Editing a minibinder against a DUF924 domain-containing protein

The target was a DUF924 domain-containing protein from Pseudomonadota, possibly a single domain of a longer chain.

Target sequence: MPTPEDVLQFWFDPAAGVHWFDRDDAFDAQVRERFGAVLAAATRGELDGWSATPDGWLALLIVLDQFSRNIYRDDARAWAHDAKAQALAVEGIARADDQRIAPLRRLFAYLPLEHAEDLSLQRHCVQLFERLVGQLPAGQRAQFENFLDYARRHHDVIERFGRFPHRNAVLGRSSTEAEQAYLARPGSGF

Starting minibinder, 66 residues: MFDDDDFFDEEEREMLRRMFKRVMRMLEERMEELAENPDEESREEYEELLQIFIDLISIMMMMFHP

Predicted complex (target, then binder):
């Protein structure tokens, strides 16, 4: 069984970073082959002990929030464990575990909140990215301002619709007329 | 900046995505090479390339999702 260190070494290798925000079937197959059993165990609660350290906590969030999305493309199972990832993220942030990992890695500690169909969590996510940007030297802020801008885009969608309309088709949810107009715009899936 | 930045067609967006991925792959390969033979100069170059790599990641995120 892969360890927290195995997850983090894999995910934060630049070779994996090329694929963080892009769909690539070969990369997804690699994640499924290496970490499919880890995801299954995480969803059953068998890996909850990983959250005892900041690195284990981050690894568990990546498994639940990111690997699920790599493994389950166009499938509601991509989002099935978001509530667990959100709760774990909130708990670790309350412990200040995010402050014990490097700034770039905090992106993945906060993404579970950014993915939440919950306005309170969306506001919290924006505040976390605002704090992160404010803590950084001027030379690094522009990179993280892009992450903050993206968090604000997610917040605005949840503020407007209460949910992510781009998930409706896969979840079997009927889109409202306003959501249909939104979905007709380029870039509505983020 | 442009008349209709929101109206990049799907072909133009896909071409830009492929370009960014190619550049990111080139950076990744150079960073791997530098990591194999670390000295002070190689570490400095690695850090510079890493900042560019993170820049590209943030642009990819904003332009193409998750």
């Amino acid at each position: 069984m892969p360890t927290p260190e195995d997850v983090l070494q894999f995910w934060f290798d630049p070779a994996a970073g090329v694929h963080w925000f892009d769909r690539d079937d070969a990369f997804d197959a690699q994640v499924r082959e290496r970490f499919g059993a880890v995801l299954a165990a995480a969803t059953r609660g068998e890996l909850d002990g990983w959250s005892a350290t900041p690195d284990g906590w981050l690894a568990l969030l990546i498994v639940l929030d990111q690997f699920s999305r790599n493994i389950y493309r166009d499938d509601a199972r991509a989002w099935a464990h978001d509530a667990k990832a959100q709760a774990l993220a909130v708990e670790g942030i309350a412990r200040a575990d995010d402050q014990r990992i490097a700034p770039l890695r905090r992106l993945f500690a906060y993404l579970p909140l950014e993915h939440a169909e919950d306005l309170s969590l969306q506001r919290h996510c924006v505040q976390l990215f605002e704090r992160l940007v404010g803590q950084l030297p001027a030379g690094q802020r522009a990179q993280f301002e892009n992450f903050l801008d993206y968090a604000r885009r997610h917040h605005d969608v949840i503020e407007r619709f209460g949910r992510f309309p781009h998930r409706n088709a896969v979840l079997g949810r009927s889109s409202t007329e306003a959501e249909q107009a939104y979905l007709a715009r380029p870039g509505s899936g983020f | 900046m442009f008349d209709d930045d929101d109206f990049f067609d799907e072909e133009e967006r896909e071409m830009l995505r492929r370009m960014f991925k190619r550049v990111m792959r080139m950076l990744e390969e150079r960073m791997e090479e530098l990591a194999e033979n670390p000295d002070e100069e190689s570490r400095e170059e690695y850090e510079e390339l890493l900042q560019i790599f993170i820049d590209l990641i943030s642009i990819m995120m904003m332009m193409f999702h998750p």

The site combined the target's stretch from D13 to D24, which includes P14, V18, W20 and F21, with a helix carrying Q143, N146, F147, D149 and Y150. The binder's second helix ran along the first stretch, where its R17 and K21 formed salt bridges with target D22. Its third helix reached both parts of the site.

All structures and effects on binding here were computed, and none has been tested by experiment. Each candidate was made from, and compared with, the best design up to that point, called the reference. Edits always name binder residues.

Candidate 1. Against the target, the Y46K, Q51T, M61V variant was predicted to perform far worse than the reference, the starting design. All these positions lay in the third helix. Y46 had grazed target P14, Q51 had hydrogen-bonded to target Q143, and M61 had rested against target F21, F147 and Y150. Shorter side chains at 51 and 61 may have fallen short of those partners, but no reliable complex emerged, and no single edit could be blamed.

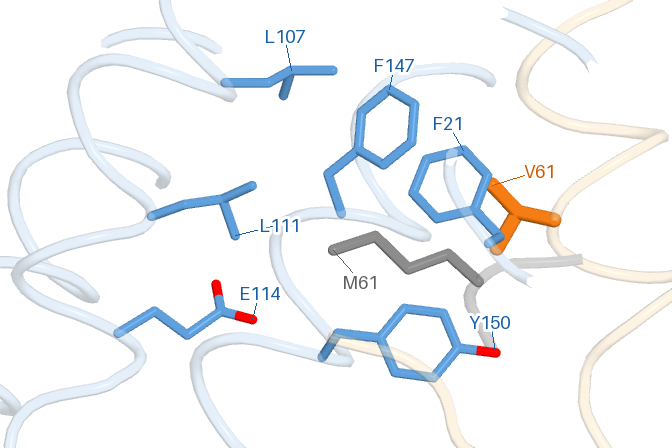
M61V with target F21, L107, L111, E114, F147 and Y150, the old side chain in gray, the new one in orange and target residues in blue. Each close-up shows one of several predicted models, with close polar atoms joined by dashes; a bond that most other predictions lack is treated as absent in the text.

Candidate 2. The edits P38G and M62L were predicted to boost affinity for the target. Loop position 38 had no lasting contact as either residue. In the third helix, L62 kept methionine's contacts with target N146 and D149 and added Y150, while binder K21 gained target V18. Leucine plausibly fitted this surface more snugly, although the more flexible loop may also have mattered. Both edits were carried forward in the new reference.

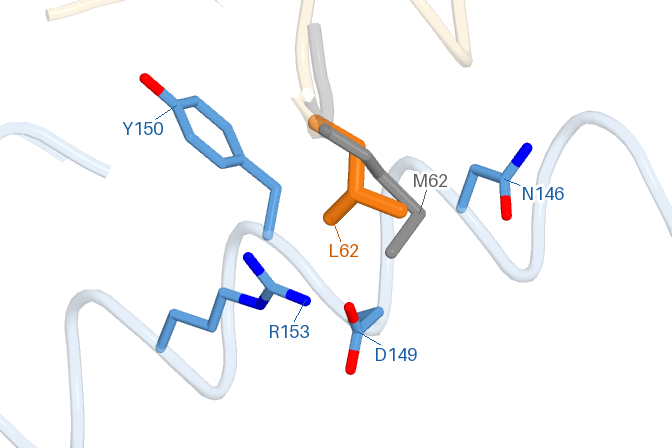
M62L beside target N146, D149, Y150 and R153.

Candidate 3. Comparing I54T with the reference gave a far worse prediction for binding. In the third helix, I54 had nestled against target L104 and Q143, and with threonine there was no trustworthy pose. Threonine is branched like isoleucine but smaller and polar, so this lone edit suggested that the spot beside L104 needed nonpolar bulk.

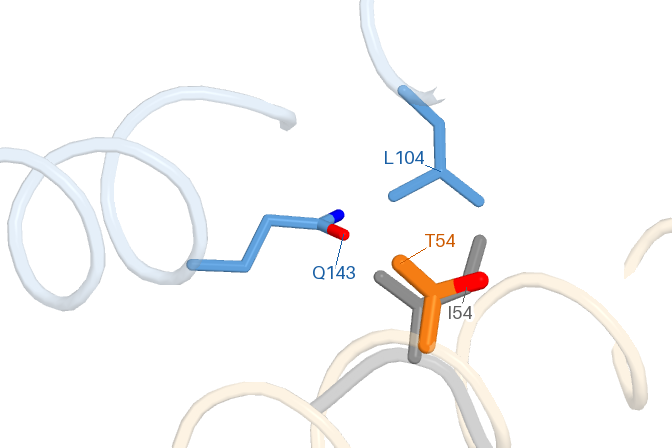
I54T beside target L104 and Q143.

Candidate 4. The predicted effect of R13L, K21R and I57Y on binding, judged against the reference, was a large reduction. In the second helix, R13 had no steady partner, whereas K21 touched target V18, hydrogen-bonded to H19 and paired with D22. In the third, I57 sat against target G17, W20 and F21. Tyrosine may have been too bulky there, or arginine may have upset the lysine's interactions. Without a dependable pose, the cause stayed open.

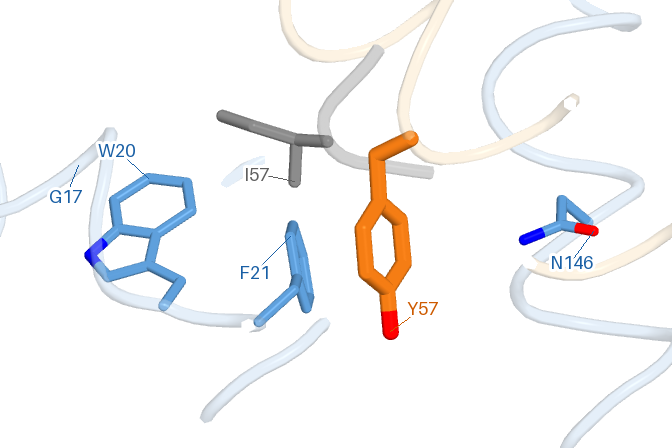
I57Y among target G17, W20, F21 and N146.

Candidate 5. Against the target, the E28R variant was predicted to perform far worse than the reference. E28, in the second helix, lay on target P14 and A15, close to the like charge of D13. Arginine kept the packing and removed that repulsion but formed no salt bridge. Meanwhile, binder E32 came near D13, and binder K21 lost target V18. The long side chain may have shifted the helix, cancelling any benefit from reversing the charge.

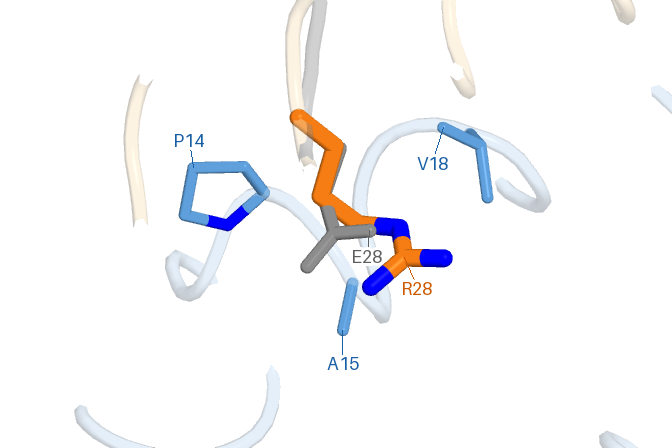
E28R beside target P14, A15 and V18.

Candidate 6. The M61F edit was predicted to compromise affinity severely. Phenylalanine kept methionine's contacts with target F21, F147 and Y150 and reached L107 too. Elsewhere, binder K21 gained a salt bridge with target D24, and binder S58 touched Q143. However, Q51 lost its backbone hydrogen bond with target Q143, I54 lost its contact with that residue, and M60 left target D22. The rigid ring probably filled its own niche at the expense of the third helix's overall seating.

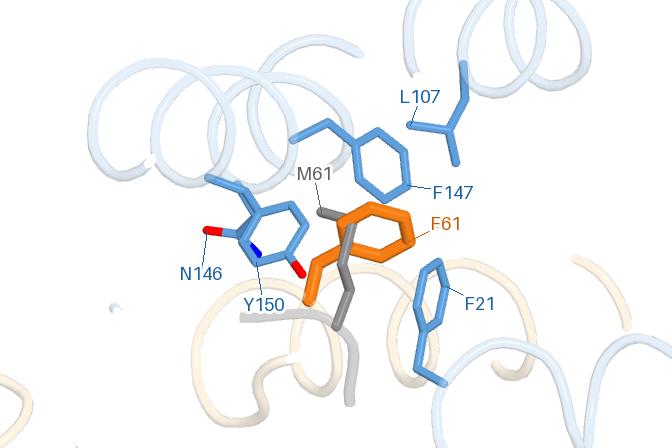
M61F among target F21, L107, N146, F147 and Y150.

Candidate 7. Set beside the reference, the combination of D4Y, D6W and M61I came out far worse in predicted binding. Neither aspartate in the first helix had held a steady target contact, and the variant could not be placed with confidence. Isoleucine, like valine, branches next to the backbone and may have fitted poorly among target F21, F147 and Y150. The new aromatic residues could also have disturbed the binder itself.

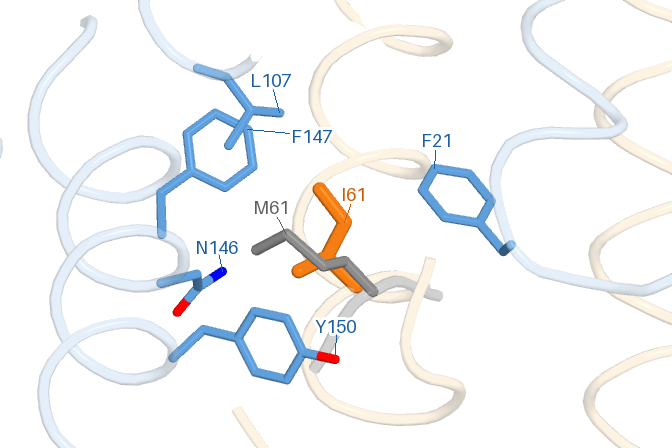
M61I among target F21, L107, N146, F147 and Y150.

Candidate 8. The predicted effect of M61Q on binding, judged against the reference, was an improvement. Glutamine stayed against target F21 and Y150 but gave up F147, so added contact did not explain the gain. It has roughly methionine's length and flexibility, with a polar tip, which may have suited a niche that was not purely hydrophobic. M61Q was carried forward in the new reference.

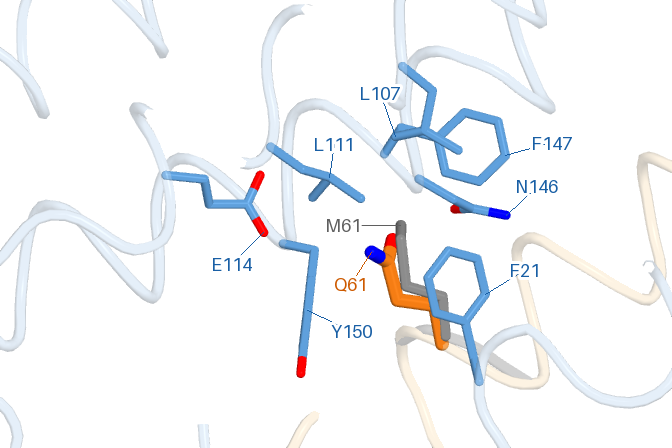
M61Q among target F21, L107, L111, E114, N146, F147 and Y150.

Candidate 9. Against the target, the F2I, E28H, M31Y variant was predicted to perform far worse than the reference. F2, near the binder's start, had only brushed target R153. In the second helix, E28 and M31 had both leaned on target P14. Placing rings at both positions may have crowded that proline, but the lack of a credible pose left this uncertain.

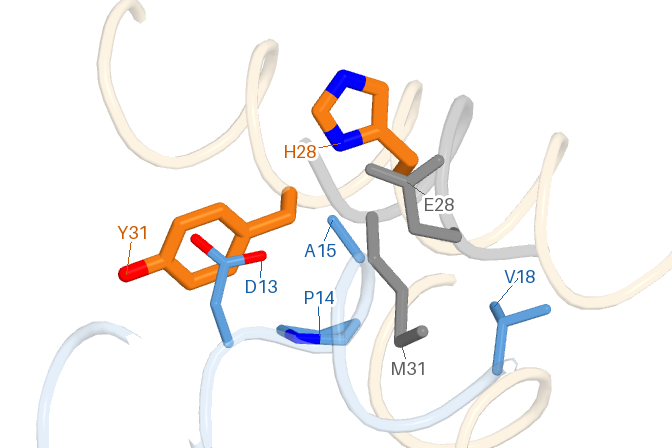
E28H and M31Y near target D13, P14, A15 and V18, with the variant laid onto the earlier design's pose.

Candidate 10. The edits E28A, E32N and Q51N were predicted to boost affinity. A28 kept target P14, let go of A15 and removed the negative charge beside D13. One turn along the helix, N32 hydrogen-bonded to D13, where E32 had lacked a steady partner. N51 retained only the backbone hydrogen bond with target Q143. Trading repulsion for a hydrogen bond was a plausible reason for the gain, though no edit was tested alone. All were carried forward in the new reference.

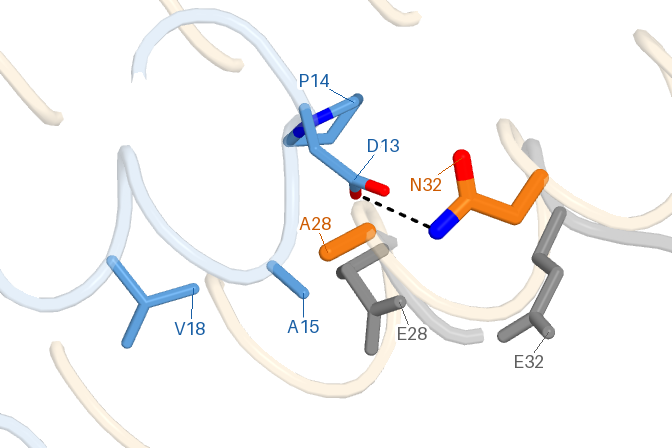
E28A and E32N near target D13, P14, A15 and V18.

Candidate 11. With L50H and I59V, predicted binding came out about equivalent to that of the reference. Both positions were in the third helix. L50 had no steady contact and H50 only skimmed target L104, while isoleucine and valine at 59 each grazed target N146. These positions seemed peripheral, and the reference stood.

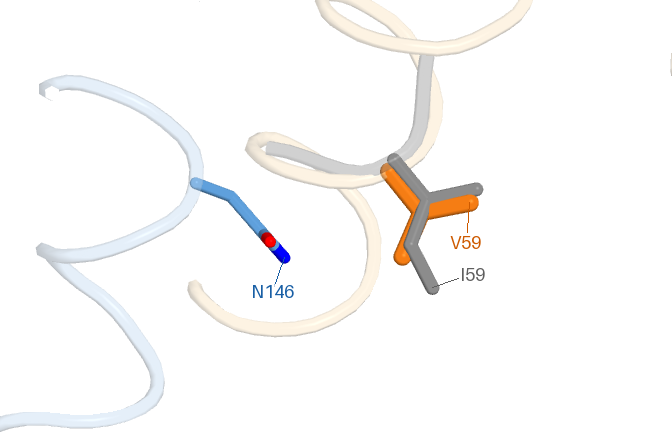
I59V beside target N146.

Candidate 12. The predicted effect of F2Y, N37E and D39S on binding, judged against the reference, was neutral. Y2 lost phenylalanine's faint touch on target R153. Position 37, ending the second helix, and 39, in the following loop, had no lasting contacts before or after. Changes so far from the main interface apparently mattered little, and they were not kept.

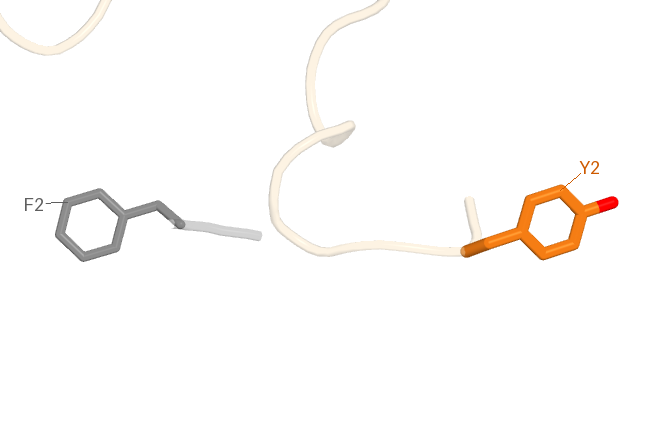
F2Y, with the old binder laid onto the new pose and no target residue close enough to draw.

Candidate 13. Against the target, the E48R variant was predicted to perform on par with the reference. Although position 48 belonged to the third helix, neither residue engaged the target steadily. The charge reversal presumably had no partner to attract or repel, and the reference was unchanged.

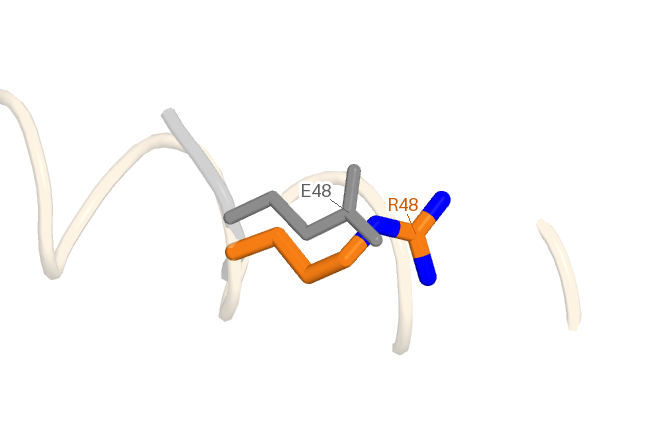
E48R, with no target residue close enough to draw.

Candidate 14. The edits M1S and Q61Y were predicted to compromise affinity. M1 had brushed target D149 and R153, and serine brushed only R153. Y61 kept target F21 and Y150, added F147 and hydrogen-bonded to E114. However, binder I54 lost F147, and binder L62 lost D149 and R153. As with phenylalanine, a ring at 61 seemed to unseat its neighbors, though M1S could have contributed.

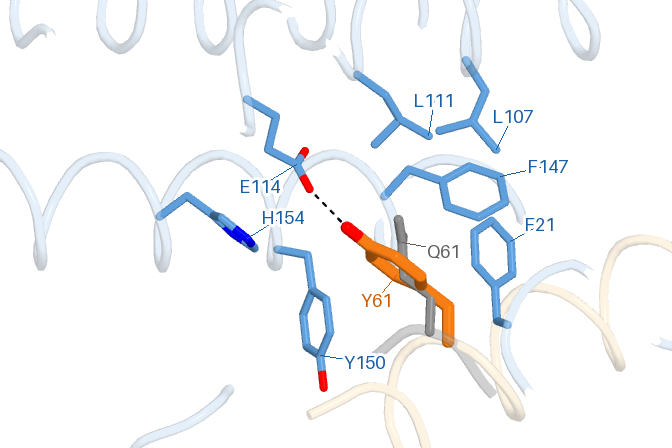
Q61Y among target F21, L107, L111, E114, F147, Y150 and H154.

Candidate 15. Comparing R25E with the reference gave about the same predicted binding. Arginine and glutamate at this second-helix position both lay against target V18. That contact probably relied on the nonpolar stem they share, making the terminal charge unimportant. The reference kept R25.

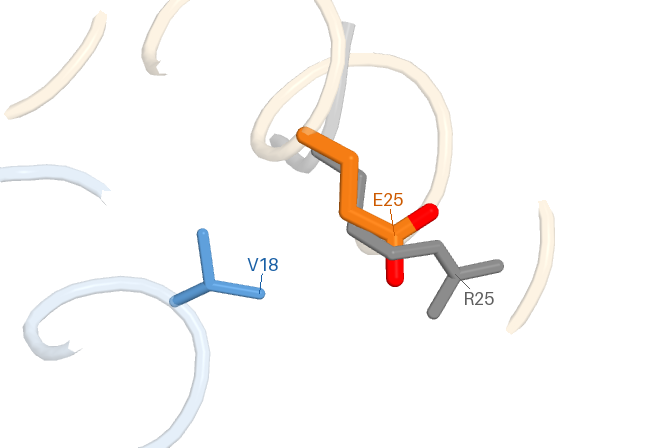
R25E beside target V18.

Candidate 16. The predicted effect of F53D on binding, judged against the reference, was a reduction. From the third helix, F53 had covered target P14, G17 and V18, whereas aspartate made no lasting contact. Binder A28 picked up target A15, which evidently did not compensate. A short, charged side chain was a poor chemical match for this nonpolar patch.

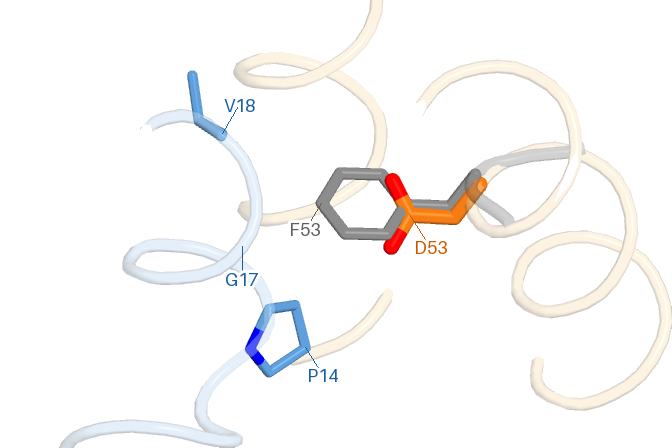
F53D beside target P14, G17 and V18.

Candidate 17. Against the target, the F53Y, Q61N variant was predicted to perform far worse than the reference. Y53 hydrogen-bonded to the backbone of target P14 and V18 but no longer packed against V18. N61 touched target F147 as well as F21 and Y150. Binder K21 lost its hydrogen bond to target H19 and gained a salt bridge with D24, while I54 lost target F147 and L62 lost Y150. Either the added hydroxyl or the shorter amide could have shifted the fit.

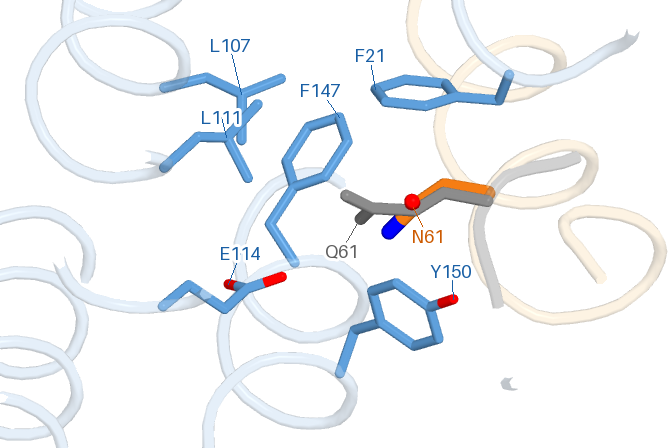
Q61N among target F21, L107, L111, E114, F147 and Y150.

Candidate 18. The edits M1S, N51H and Q61K were predicted to compromise affinity. S1 lost methionine's light contacts, while H51 added packing and hydrogen bonding with target Q143. K61 kept target F21 and Y150, reached F147 and formed a salt bridge with E114, but binder I54 again lost F147. Burying a charge or displacing I54 may have outweighed the gains, although the edits could not be separated.

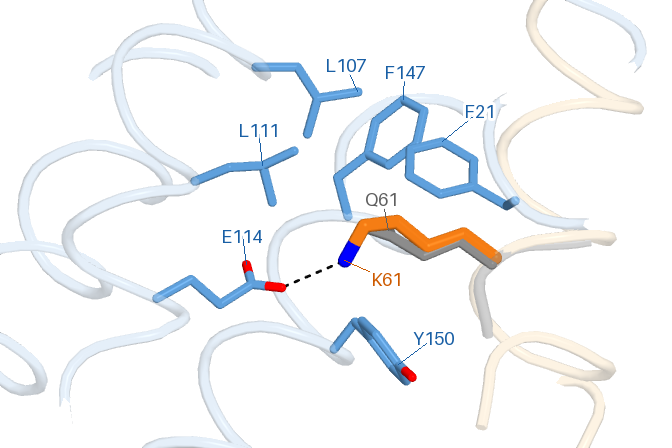
Q61K among target F21, L107, L111, E114, F147 and Y150.

The best design overall was candidate 10, which carried E28A, E32N, P38G, Q51N, M61Q and M62L. Its modeled interface was confident, and it was predicted to bind far better than the starting design.

Final sequence: MFDDDDFFDEEEREMLRRMFKRVMRMLAERMNELAENGDEESREEYEELLNIFIDLISIMQLMFHP

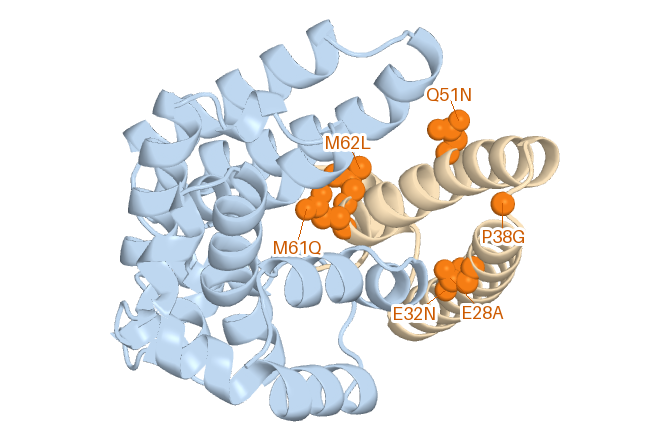
The whole final complex, with the target in pale blue, the binder in pale orange and side chains that differ from the start as orange spheres.

For this target, the predictions favored a nonpolar core on the binder's third helix: phenylalanine at 53 over target P14, G17 and V18, isoleucine at 54 against L104 and F147, and isoleucine at 57 against W20 and F21. Single edits supported the choices at 53 and 54, while the case for 57 was less direct. Leucine at 62 suited the surface around target Y150. At 61, glutamine was preferred, being flexible, uncharged and about as long as methionine. Designs with aromatic, beta-branched, shorter or charged replacements there all fared worse, though most carried other edits.

Around that core, the favored design kept R17 and K21 paired with target D22, and hydrogen bonds from N51 to target Q143 and from S58 to N146. Near target D13 and P14, it had a small neutral residue at 28 and a hydrogen-bonding amide at 32. Positions 25 and 48 tolerated charge reversal. The predictions argued against bulk at 28, small polar residues at 53 or 54, and new contacts at 61 that came at the cost of the neighboring residues' fit.